# Fitting a nanobody around a tryptophan on a Giardia LSM protein

A tryptophan sits on a short helix near the N-terminus of the target, an LSM domain-containing protein from Giardia intestinalis. In the starting complex, a nanobody (VHH) covered its broad ring, the greasy strands nearby and a loop bearing a glutamate. All structures and outcomes here were computed, and none was tested in the lab.

Target sequence: MIDATAWLGMELCVHTKKGDVLTGTLLAMEQNGSMILFHVSQQVNTHGNADLEEMLPIKRPSIYINRSDIERILALALPGEVSRPNENVIM

Starting nanobody: EVQLVESGGGLVQPGRSLTLSCAASGFTSSNIAMGWYRQAPGKQRELVAAIYGSRIHYADSVKGRFTISRDNAKNSIYLQMNSLRPEDTALYYCAAFDLDEFREYWGQGTQVTVSS

Backbone model:
């Protein structure tokens, strides 16, 4: 039985029902559609609040996203595409 | 139910070409990434090529030799493999990821053997 998904490492853009936009690398996905992203950048809906806008985007090592919070998912990169700038550039 | 059926594998001499096909059926959405993976004996499965909308990605070992394409009317993807080498010998799998359903699908694989 193959346990690892072929699509781990895909870069995803997840729009939540509350209006947040989360981007990150797909690390794991549960059967119900909940997922874990790594190297997360989170854009929250600030509703025009300038103090919140100065804190954006919120960077996180990881995030768990419940399926019930997900509005839409888009792929930003296929597994194995070129790393983003400023990731481990010494490599 | 979703089905992926590969075809086009075989035994060929180095330097020759093959085209693999994957016919897909049963998807309920249009938000589908598709691709080809391969696994040689004793090695881990590796991505060969993938396609999502207008985005295409190739493994470094096949760039310039292999071409992935998609025919939405036939609900199929293809892998044109040129300048085949013995190290391309593997079981080639069609794979898909339905981003709306959050589900991954695999074909049963088609064998490609490159040998003199």
């Amino acid at each position: 039985m193959i346990d690892a998904t072929a699509w781990l490492g895909m870069e995803l853009c997840v729009h939540t029902k509350k209006g947040d936009v989360l981007t990150g690398t797909l690390l794991a996905m549960e059967q119900n559609g909940s997922m874990i992203l790594f190297h997360v950048s989170q854009q929250v809906n600030t509703h025009g609040n300038a103090d919140l806008e100065e804190m954006l985007p919120i960077k996180r090592p990881s995030i768990y996203i419940n399926r019930s919070d997900i509005e839409r998912i888009l792929a930003l990169a296929l597994p194995g595409e070129v790393s983003r700038p400023n990731e481990n550039v010494i490599m | 139910e979703v089905q992926l059926v590969e075809s086009g594998g075989g035994l060929v001499q180095p330097g020759r070409s093959l085209t693999l096909s994957c016919a897909a059926s049963g998807f309920t959405s249009s938000n589908i990434a598709m691709g080809w993976y391969r696994q040689a004996p004793g090695k881990q499965r590796e991505l060969v090529a993938a396609i999502y909308g207008s985005r295409i990605h190739y493994a470094d070992s096949v760039k310039g030799r292999f071409t992935i394409s998609r025919d939405n009317a036939k609900n199929s993807i293809y892998l044109q493999m040129n300048s085949l080498r013995p190290e391309d010998t593997a079981l080639y799998y069609c794979a898909a990821f339905d981003l709306d359903e959050f589900r991954e699908y695999w074909g049963q694989g088609t064998q490609v053997t490159v040998s003199s």

Numbering runs sequentially along each chain and follows no antibody scheme. Each design was built on, and compared with, the best so far, called the working design. Substitutions were dropped unless noted as kept.

## CDR1 and CDR2 along the target's strand

Asn31→Leu with Tyr52→Val lowered predicted affinity. The binder's Asn31 had hydrogen-bonded to the backbone of target Ile73, while Tyr52 lay against target Ala75 and Leu78. Leucine lacks a polar tip and valine has little reach, so either could have been responsible, but no reliable pose emerged to show it.

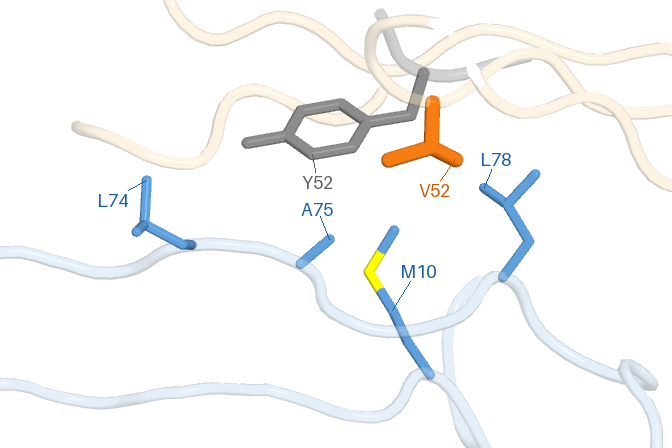
Tyr52→Val is overlaid on the earlier pose, with the old side chain gray, the new one orange, and target residues including Ala75 and Leu78 blue. Dashes in these pictures mark polar contacts in a single prediction; some don't hold up in repeat predictions, and the text doesn't count them.

## CDR3 at the N-terminal helix

Ala96→Leu with Glu104→Ala raised predicted affinity, and both entered the working design. Binder position 96 kept its backbone hydrogen bond to target Trp7. Glu104 had touched target Thr5 and Trp7 and hydrogen-bonded to Thr5 and the Ala6 backbone, whereas alanine simply rested on target Ala4.

Elsewhere, the binder's Leu99, Arg103 and Trp106 gained contacts with target Leu74, Ile2 and Asp3, respectively, and its Phe102 left target Met29 and Met35. CDR3 seems to have resettled as a whole.

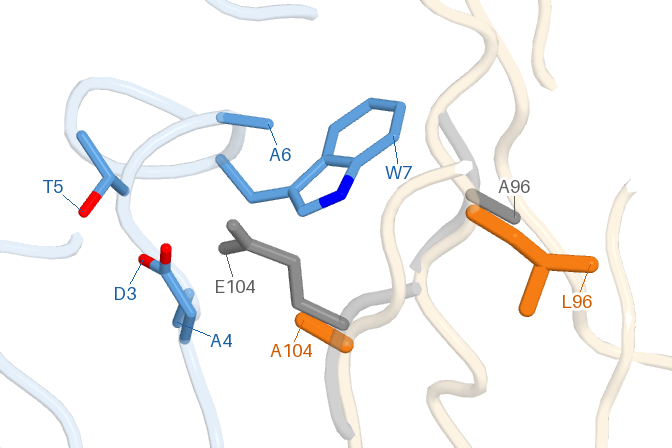
Glu104→Ala and Ala96→Leu are shown beside target Asp3 through Trp7.

Ala104→Glu, on its own, sent computed binding down. The glutamate leaned on target Trp7 instead of Ala4, without its former hydrogen bonds. Binder Phe102 returned to target Met29 and Met35 but left Arg67 and Ile70, and binder Leu99 lost target Leu74. This isolated a preference for alanine at 104, perhaps because a longer, polar side chain crowds the helix.

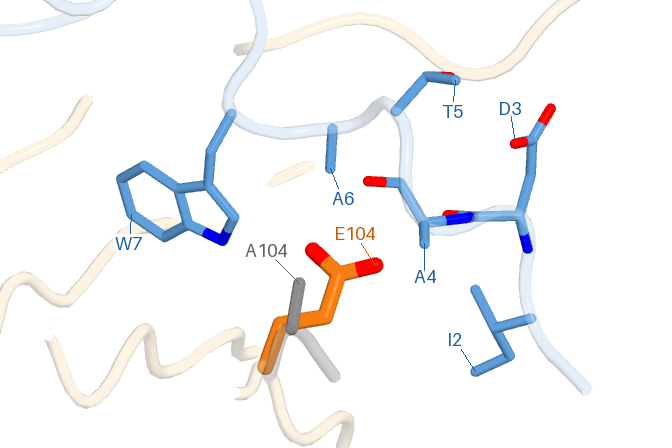
Ala104→Glu is shown with target Ile2 through Trp7.

## From the tryptophan to the glutamate loop

Tyr52→Phe made the nanobody far less likely to bind, by the model, and left its placement uncertain. In the working design, this CDR2 tyrosine touched target Ala75 and Leu78 and hydrogen-bonded to the Ala75 backbone. Phenylalanine lacks only the hydroxyl, which suggests that group mattered, though this one bond need not be the whole reason.

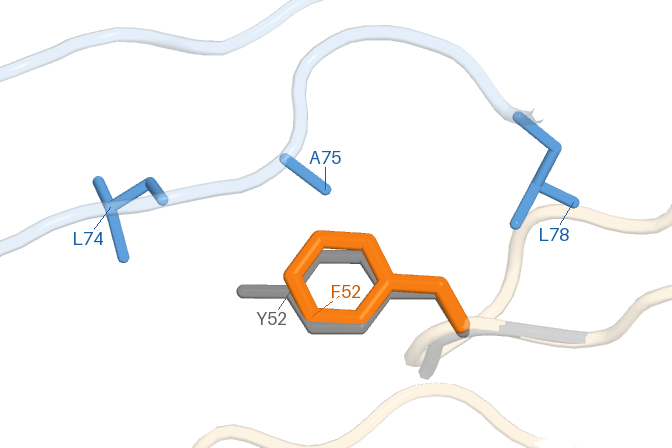
Tyr52→Phe is laid onto the earlier pose near target Leu74, Ala75 and Leu78.

With Gly35→Ile in CDR1, predicted affinity was much lower. The glycine had only grazed target Trp7, and the variant had no dependable pose. A branched side chain may have taken up room needed by the ring or by the nanobody's own residues.

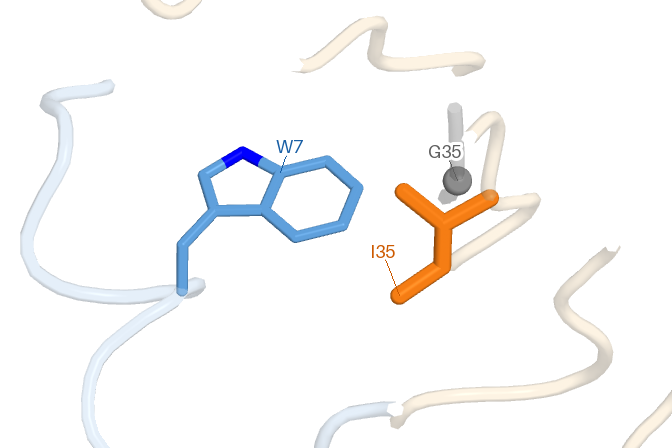
Gly35→Ile is shown next to target Trp7.

Ala33→Gln in CDR1 and Ala95→Trp in CDR3 together cut computed binding sharply. Both alanines had lain against target Trp7, and the model could not place the new design with confidence. Their methyl groups probably left a hollow for the ring, which either larger residue could have filled.

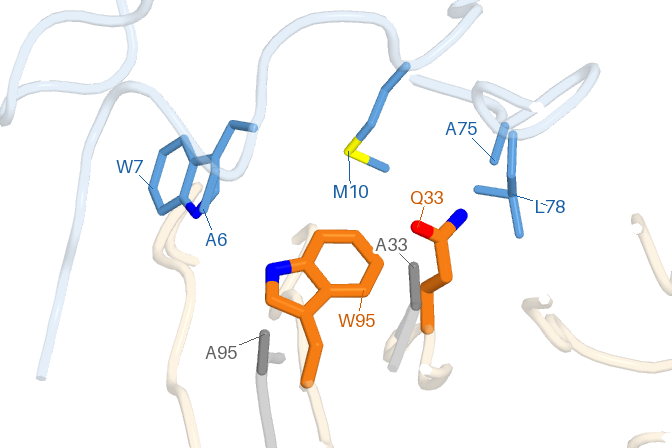
Ala95→Trp and Ala33→Gln appear with target Ala6, Trp7, Met10, Ala75 and Leu78.

His57→Arg in CDR2 left predicted affinity about the same, so histidine stayed. Arginine covered the same target residues, Leu78, Gly80 and Glu81, while its hydrogen bond went to the backbone of Pro79 instead of Gly80. Binder Trp106 lost its bond to target Asp3. Both histidine and arginine offer a flat group that donates hydrogen bonds, which may explain the tolerance.

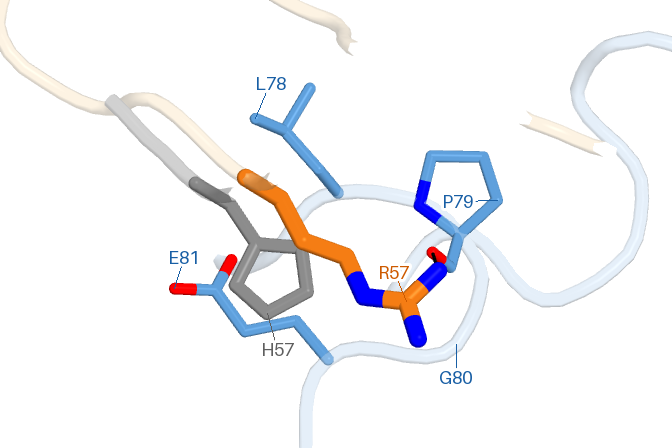
His57→Arg is shown along target Leu78 through Glu81.

Tyr52→Trp with Ala95→Met gave a far lower predicted affinity. No trustworthy pose replaced the one in which the tyrosine met target Ala75 and Leu78 and the alanine met Trp7. Both substitutions added bulk, and one removed the hydroxyl, so the cause could lie at either site.

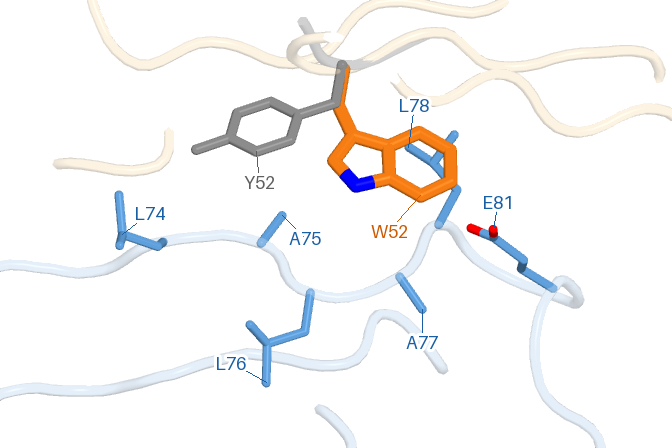
Tyr52→Trp is overlaid on the earlier pose beside target Leu74 through Leu78 and Glu81.

## CDR3 between the helix and the methionines

Computed binding went up with Leu96→Ala and Phe97→Leu, and the pair was kept. Binder position 96 again held its bond to target Trp7, which runs through the backbone and needs no particular side chain. Leu97 touched target Trp7, Met10 and Met29, just as phenylalanine had.

The differences lay elsewhere. The backbone of binder Asp100 gained a hydrogen bond to target Arg67, and binder Phe102 reached target Leu12 and Leu26. Meanwhile, binder Tyr52 lost its bond to target Ala75 and its contact with Leu78, and binder Leu99 left target Leu74. The smaller side chains may have let CDR3 seat more comfortably, though neither can be credited alone.

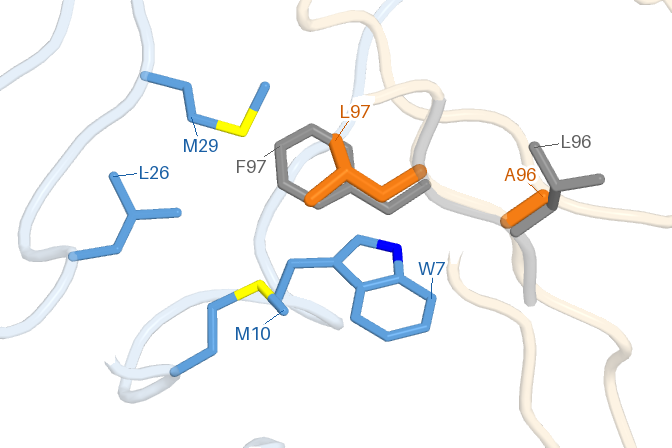
Phe97→Leu and Leu96→Ala are drawn with target Trp7, Met10, Leu26 and Met29.

Ala95→Met with Ala104→Lys drove predicted affinity far down. These alanines had touched target Trp7 and Ala4, respectively, and the variant found no convincing pose. Long side chains plausibly fit poorly this close to the helix.

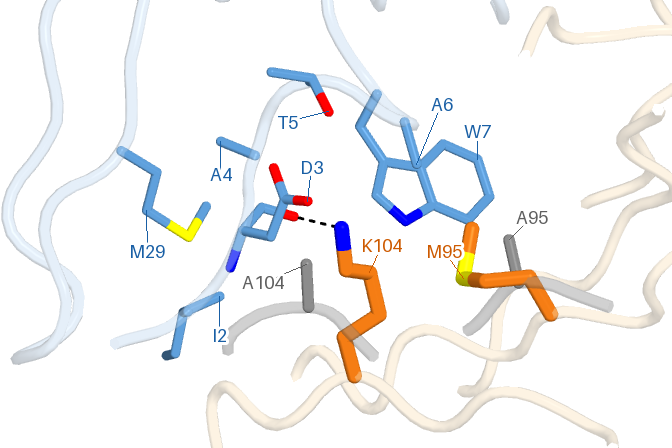
Ala104→Lys and Ala95→Met are shown with target Ile2 through Trp7 and Met29.

## The strand and its flanks

After Arg55→Trp and Glu101→Gln, the model rated binding far less likely and gave no clear placement. Arg55 in CDR2 had lain along target Leu76, Ala77 and Leu78, hydrogen-bonded to the Leu76 backbone and formed a salt bridge with Glu81. Glu101 in CDR3 had only brushed target Arg67. Tryptophan cannot supply that salt bridge, making it the likelier cause, although it was not tried alone.

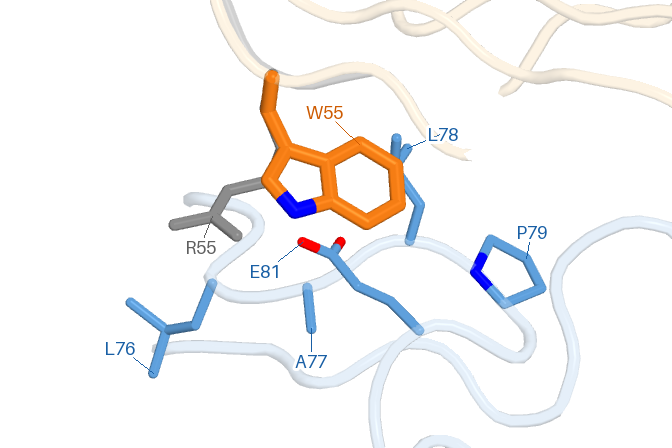
Arg55→Trp is laid onto the earlier pose by target Leu76 through Pro79 and Glu81.

Ala50→Phe with Tyr52→Phe, both in CDR2, greatly reduced computed binding. The original residues had rested on target Leu78 and Ala75, respectively, and the new pose was unreliable. Tyr52→Phe had already been costly alone, so this says little about a ring at 50.

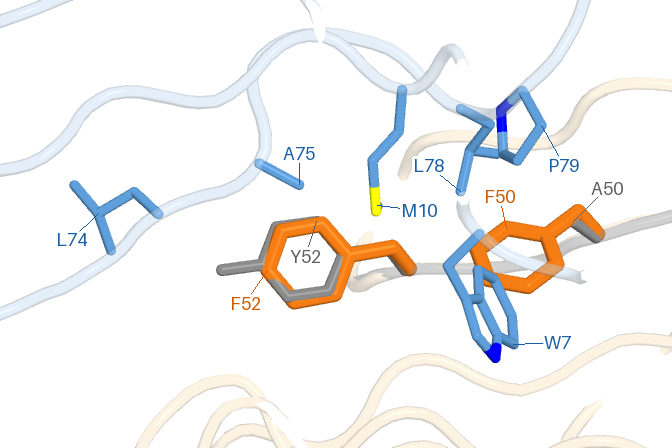
Tyr52→Phe and Ala50→Phe are overlaid on the earlier pose near target Trp7, Ala75 and Leu78.

For Asn31→Gly with Asp100→Gly, predicted affinity was much lower, with no settled pose. Glycine removed the binder amide that had bonded to the backbone of target Ile73. Asp100 had bonded to target Arg67 through its own backbone, which glycine retains, but extra flexibility could have loosened either binder loop.

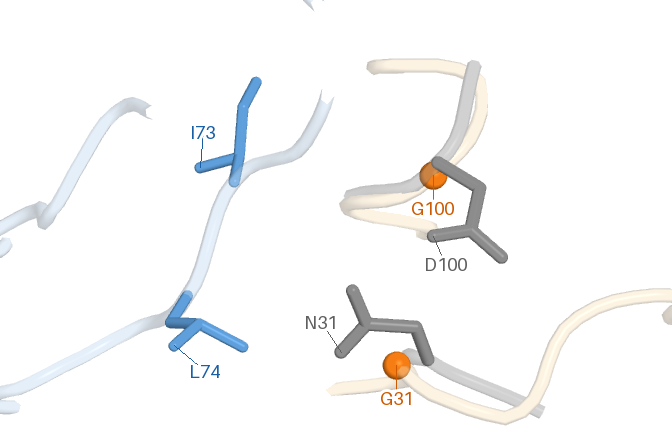
Asp100→Gly and Asn31→Gly appear with target Ile73 and Leu74.

His57→Glu brought a steep fall in computed binding. Histidine had covered target Leu78, Gly80 and Glu81 and bonded to the Gly80 backbone, while the variant could not be placed reliably. A charged glutamate cannot donate a hydrogen bond and would probably be repelled by target Glu81, two problems arginine did not have.

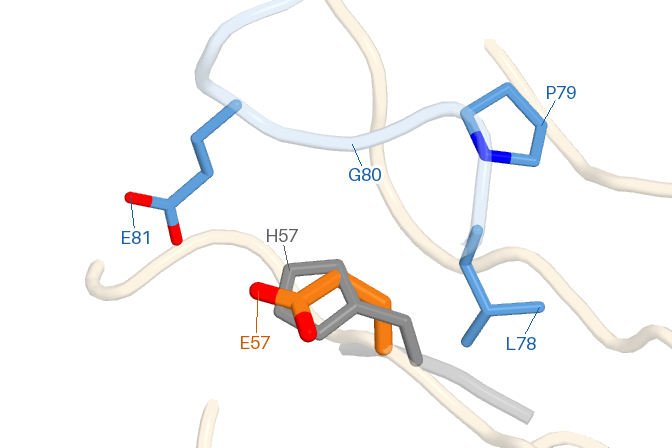
His57→Glu is shown beside target Leu78 through Glu81.

## The CDR3 tip and the hydrophobic patch

Tyr52→Trp with Phe102→Asn made predicted affinity far lower, and the nanobody took a different pose. Its Phe102 had sat among target Leu12, Leu26, Met29, Gly33, Met35 and Ile73, whereas asparagine met only Gly9. Binder residue 52 moved from target Ala75 to Leu27, Ile36 and Ser62, hydrogen-bonding to the serine. A polar amide should suit the greasy patch poorly, but the tryptophan could also have driven the move.

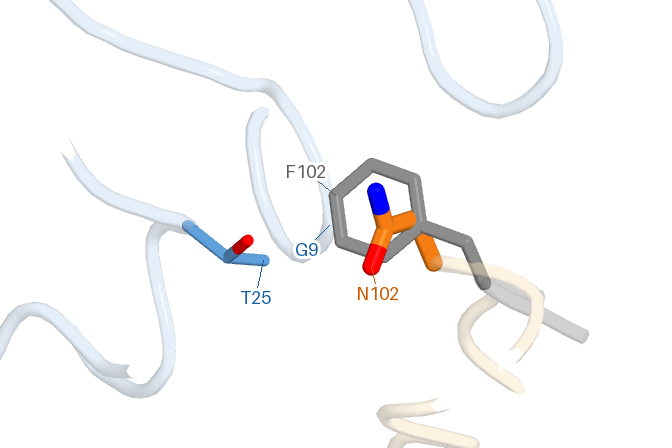
Phe102→Asn is shown near target Gly9 and Thr25, with the old binder laid onto the new pose.

Phe102→Leu made binding more likely, by the model, and joined the working design. Leucine kept target Gly33, Met35 and Ile73, gave up Leu12, Leu26 and Met29, and added Arg67 and Ile70. Binder Tyr52 regained its bond to the target's Ala75 backbone, while binder Leu47 lost target Pro79. A compact, branched side chain may match this patch better than a flat ring while remaining hydrophobic.

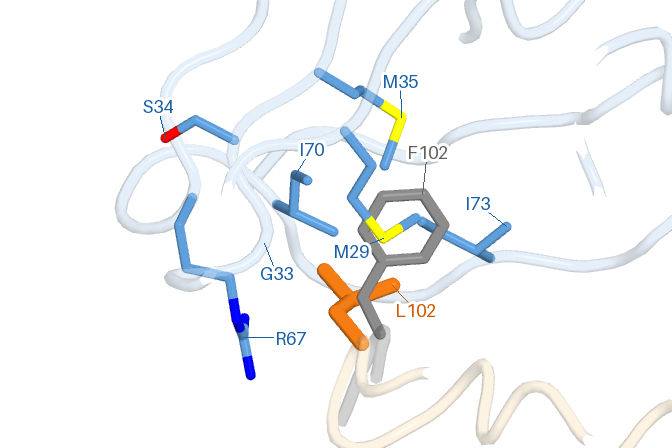
Phe102→Leu is drawn among target Met29, Gly33, Met35, Arg67, Ile70 and Ile73.

## Across the loop, helix and strand

His57→Lys with Ala104→Thr sent computed binding far down. Lysine touched only target Leu78, losing Gly80, Glu81 and the hydrogen bond, so positive charge alone did not seem to hold the loop. Threonine traded contact with target Ala4 for a hydrogen bond to Trp7, while binder Ala95 lost target Trp7 and binder Trp106 lost target Asp3. Both ends of the interface suffered, and either substitution could have contributed.

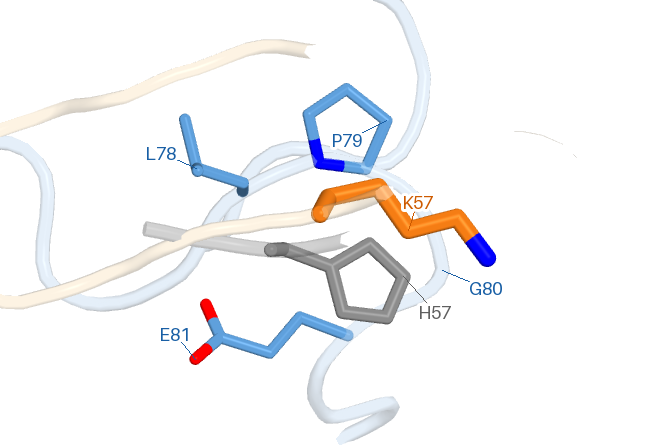
His57→Lys is shown with target Leu78 through Glu81.

Met34→Trp in CDR1 with Leu99→Phe in CDR3 left predicted affinity much lower and the pose in doubt. The methionine had scarcely reached target Trp7, and the leucine had rested on target Ile73. These sparse contacts do not explain the loss, though a bulky residue at 34 might disturb the nanobody's own core.

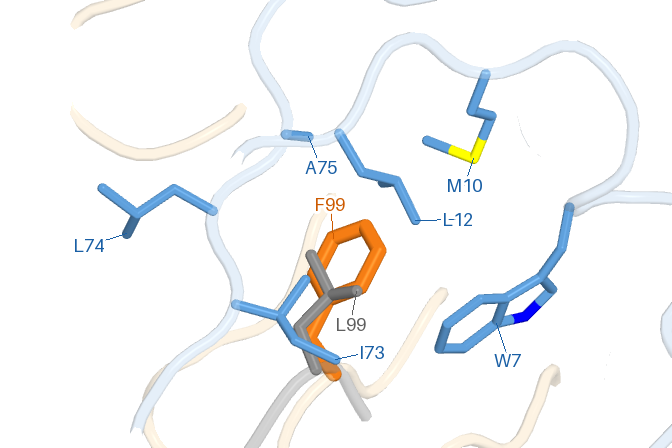
Leu99→Phe appears with target residues including Ile73, Leu74 and Ala75.

With Asn31→Asp and Ala50→Lys, computed binding dropped steeply and no credible pose remained. Aspartate lacks the donor group that asparagine probably offered the backbone of target Ile73. Lysine put a long, charged chain where a methyl group had met target Leu78. Their effects could not be separated.

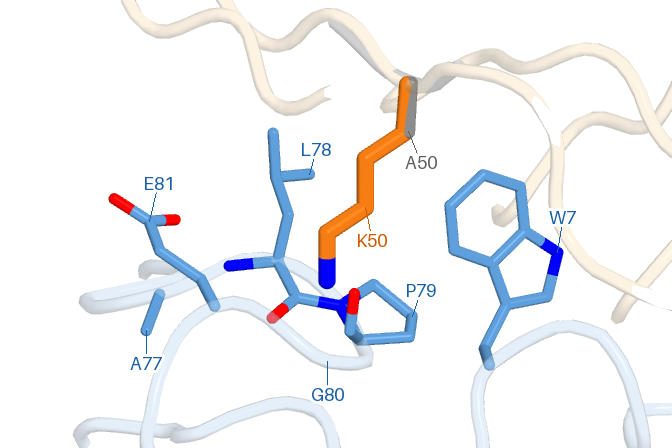
Ala50→Lys is overlaid on the earlier pose near target Trp7 and Ala77 through Glu81.

## What this target wants from a binder

The best design overall differed from the start by Phe97→Leu, Phe102→Leu and Glu104→Ala, all in CDR3. Its predicted affinity was far higher, although the modelled interface was only moderately confident.

Final nanobody: EVQLVESGGGLVQPGRSLTLSCAASGFTSSNIAMGWYRQAPGKQRELVAAIYGSRIHYADSVKGRFTISRDNAKNSIYLQMNSLRPEDTALYYCAALDLDELRAYWGQGTQVTVSS

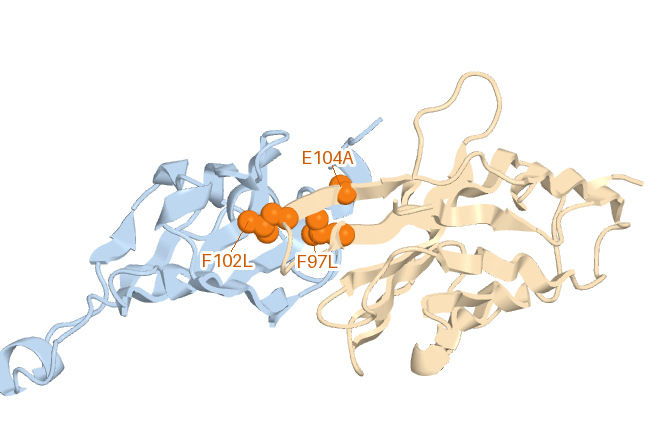
The final complex is shown with the target pale blue, the binder pale orange and the side chains that differ from the start as orange spheres.

The predictions favor leaving room around the target's Trp7 and its helix. That means glycine at binder position 35, alanine at 104 and, on the weaker evidence of paired substitutions, alanine at 33 and 95. The binder's backbone at 96 and its framework residues Tyr37 and Trp106 add hydrogen bonds to this end of the target. Over the hydrophobic strands, the favored combination has leucines at binder positions 97, 99 and 102.

From target Ile73 to Glu81, the predictions favor binder side chains that can hydrogen-bond to exposed backbone: Asn31, Tyr52, Arg55, and histidine or arginine at 57. Arg55 also pairs with the target's glutamate, while a small binder Ala50 accommodates target Leu78. The clearest things to avoid are bulk at 35, phenylalanine at 52, and glutamate at 57 or 104. Paired substitutions also caution against crowding the tryptophan from other sides or putting a polar residue at 102.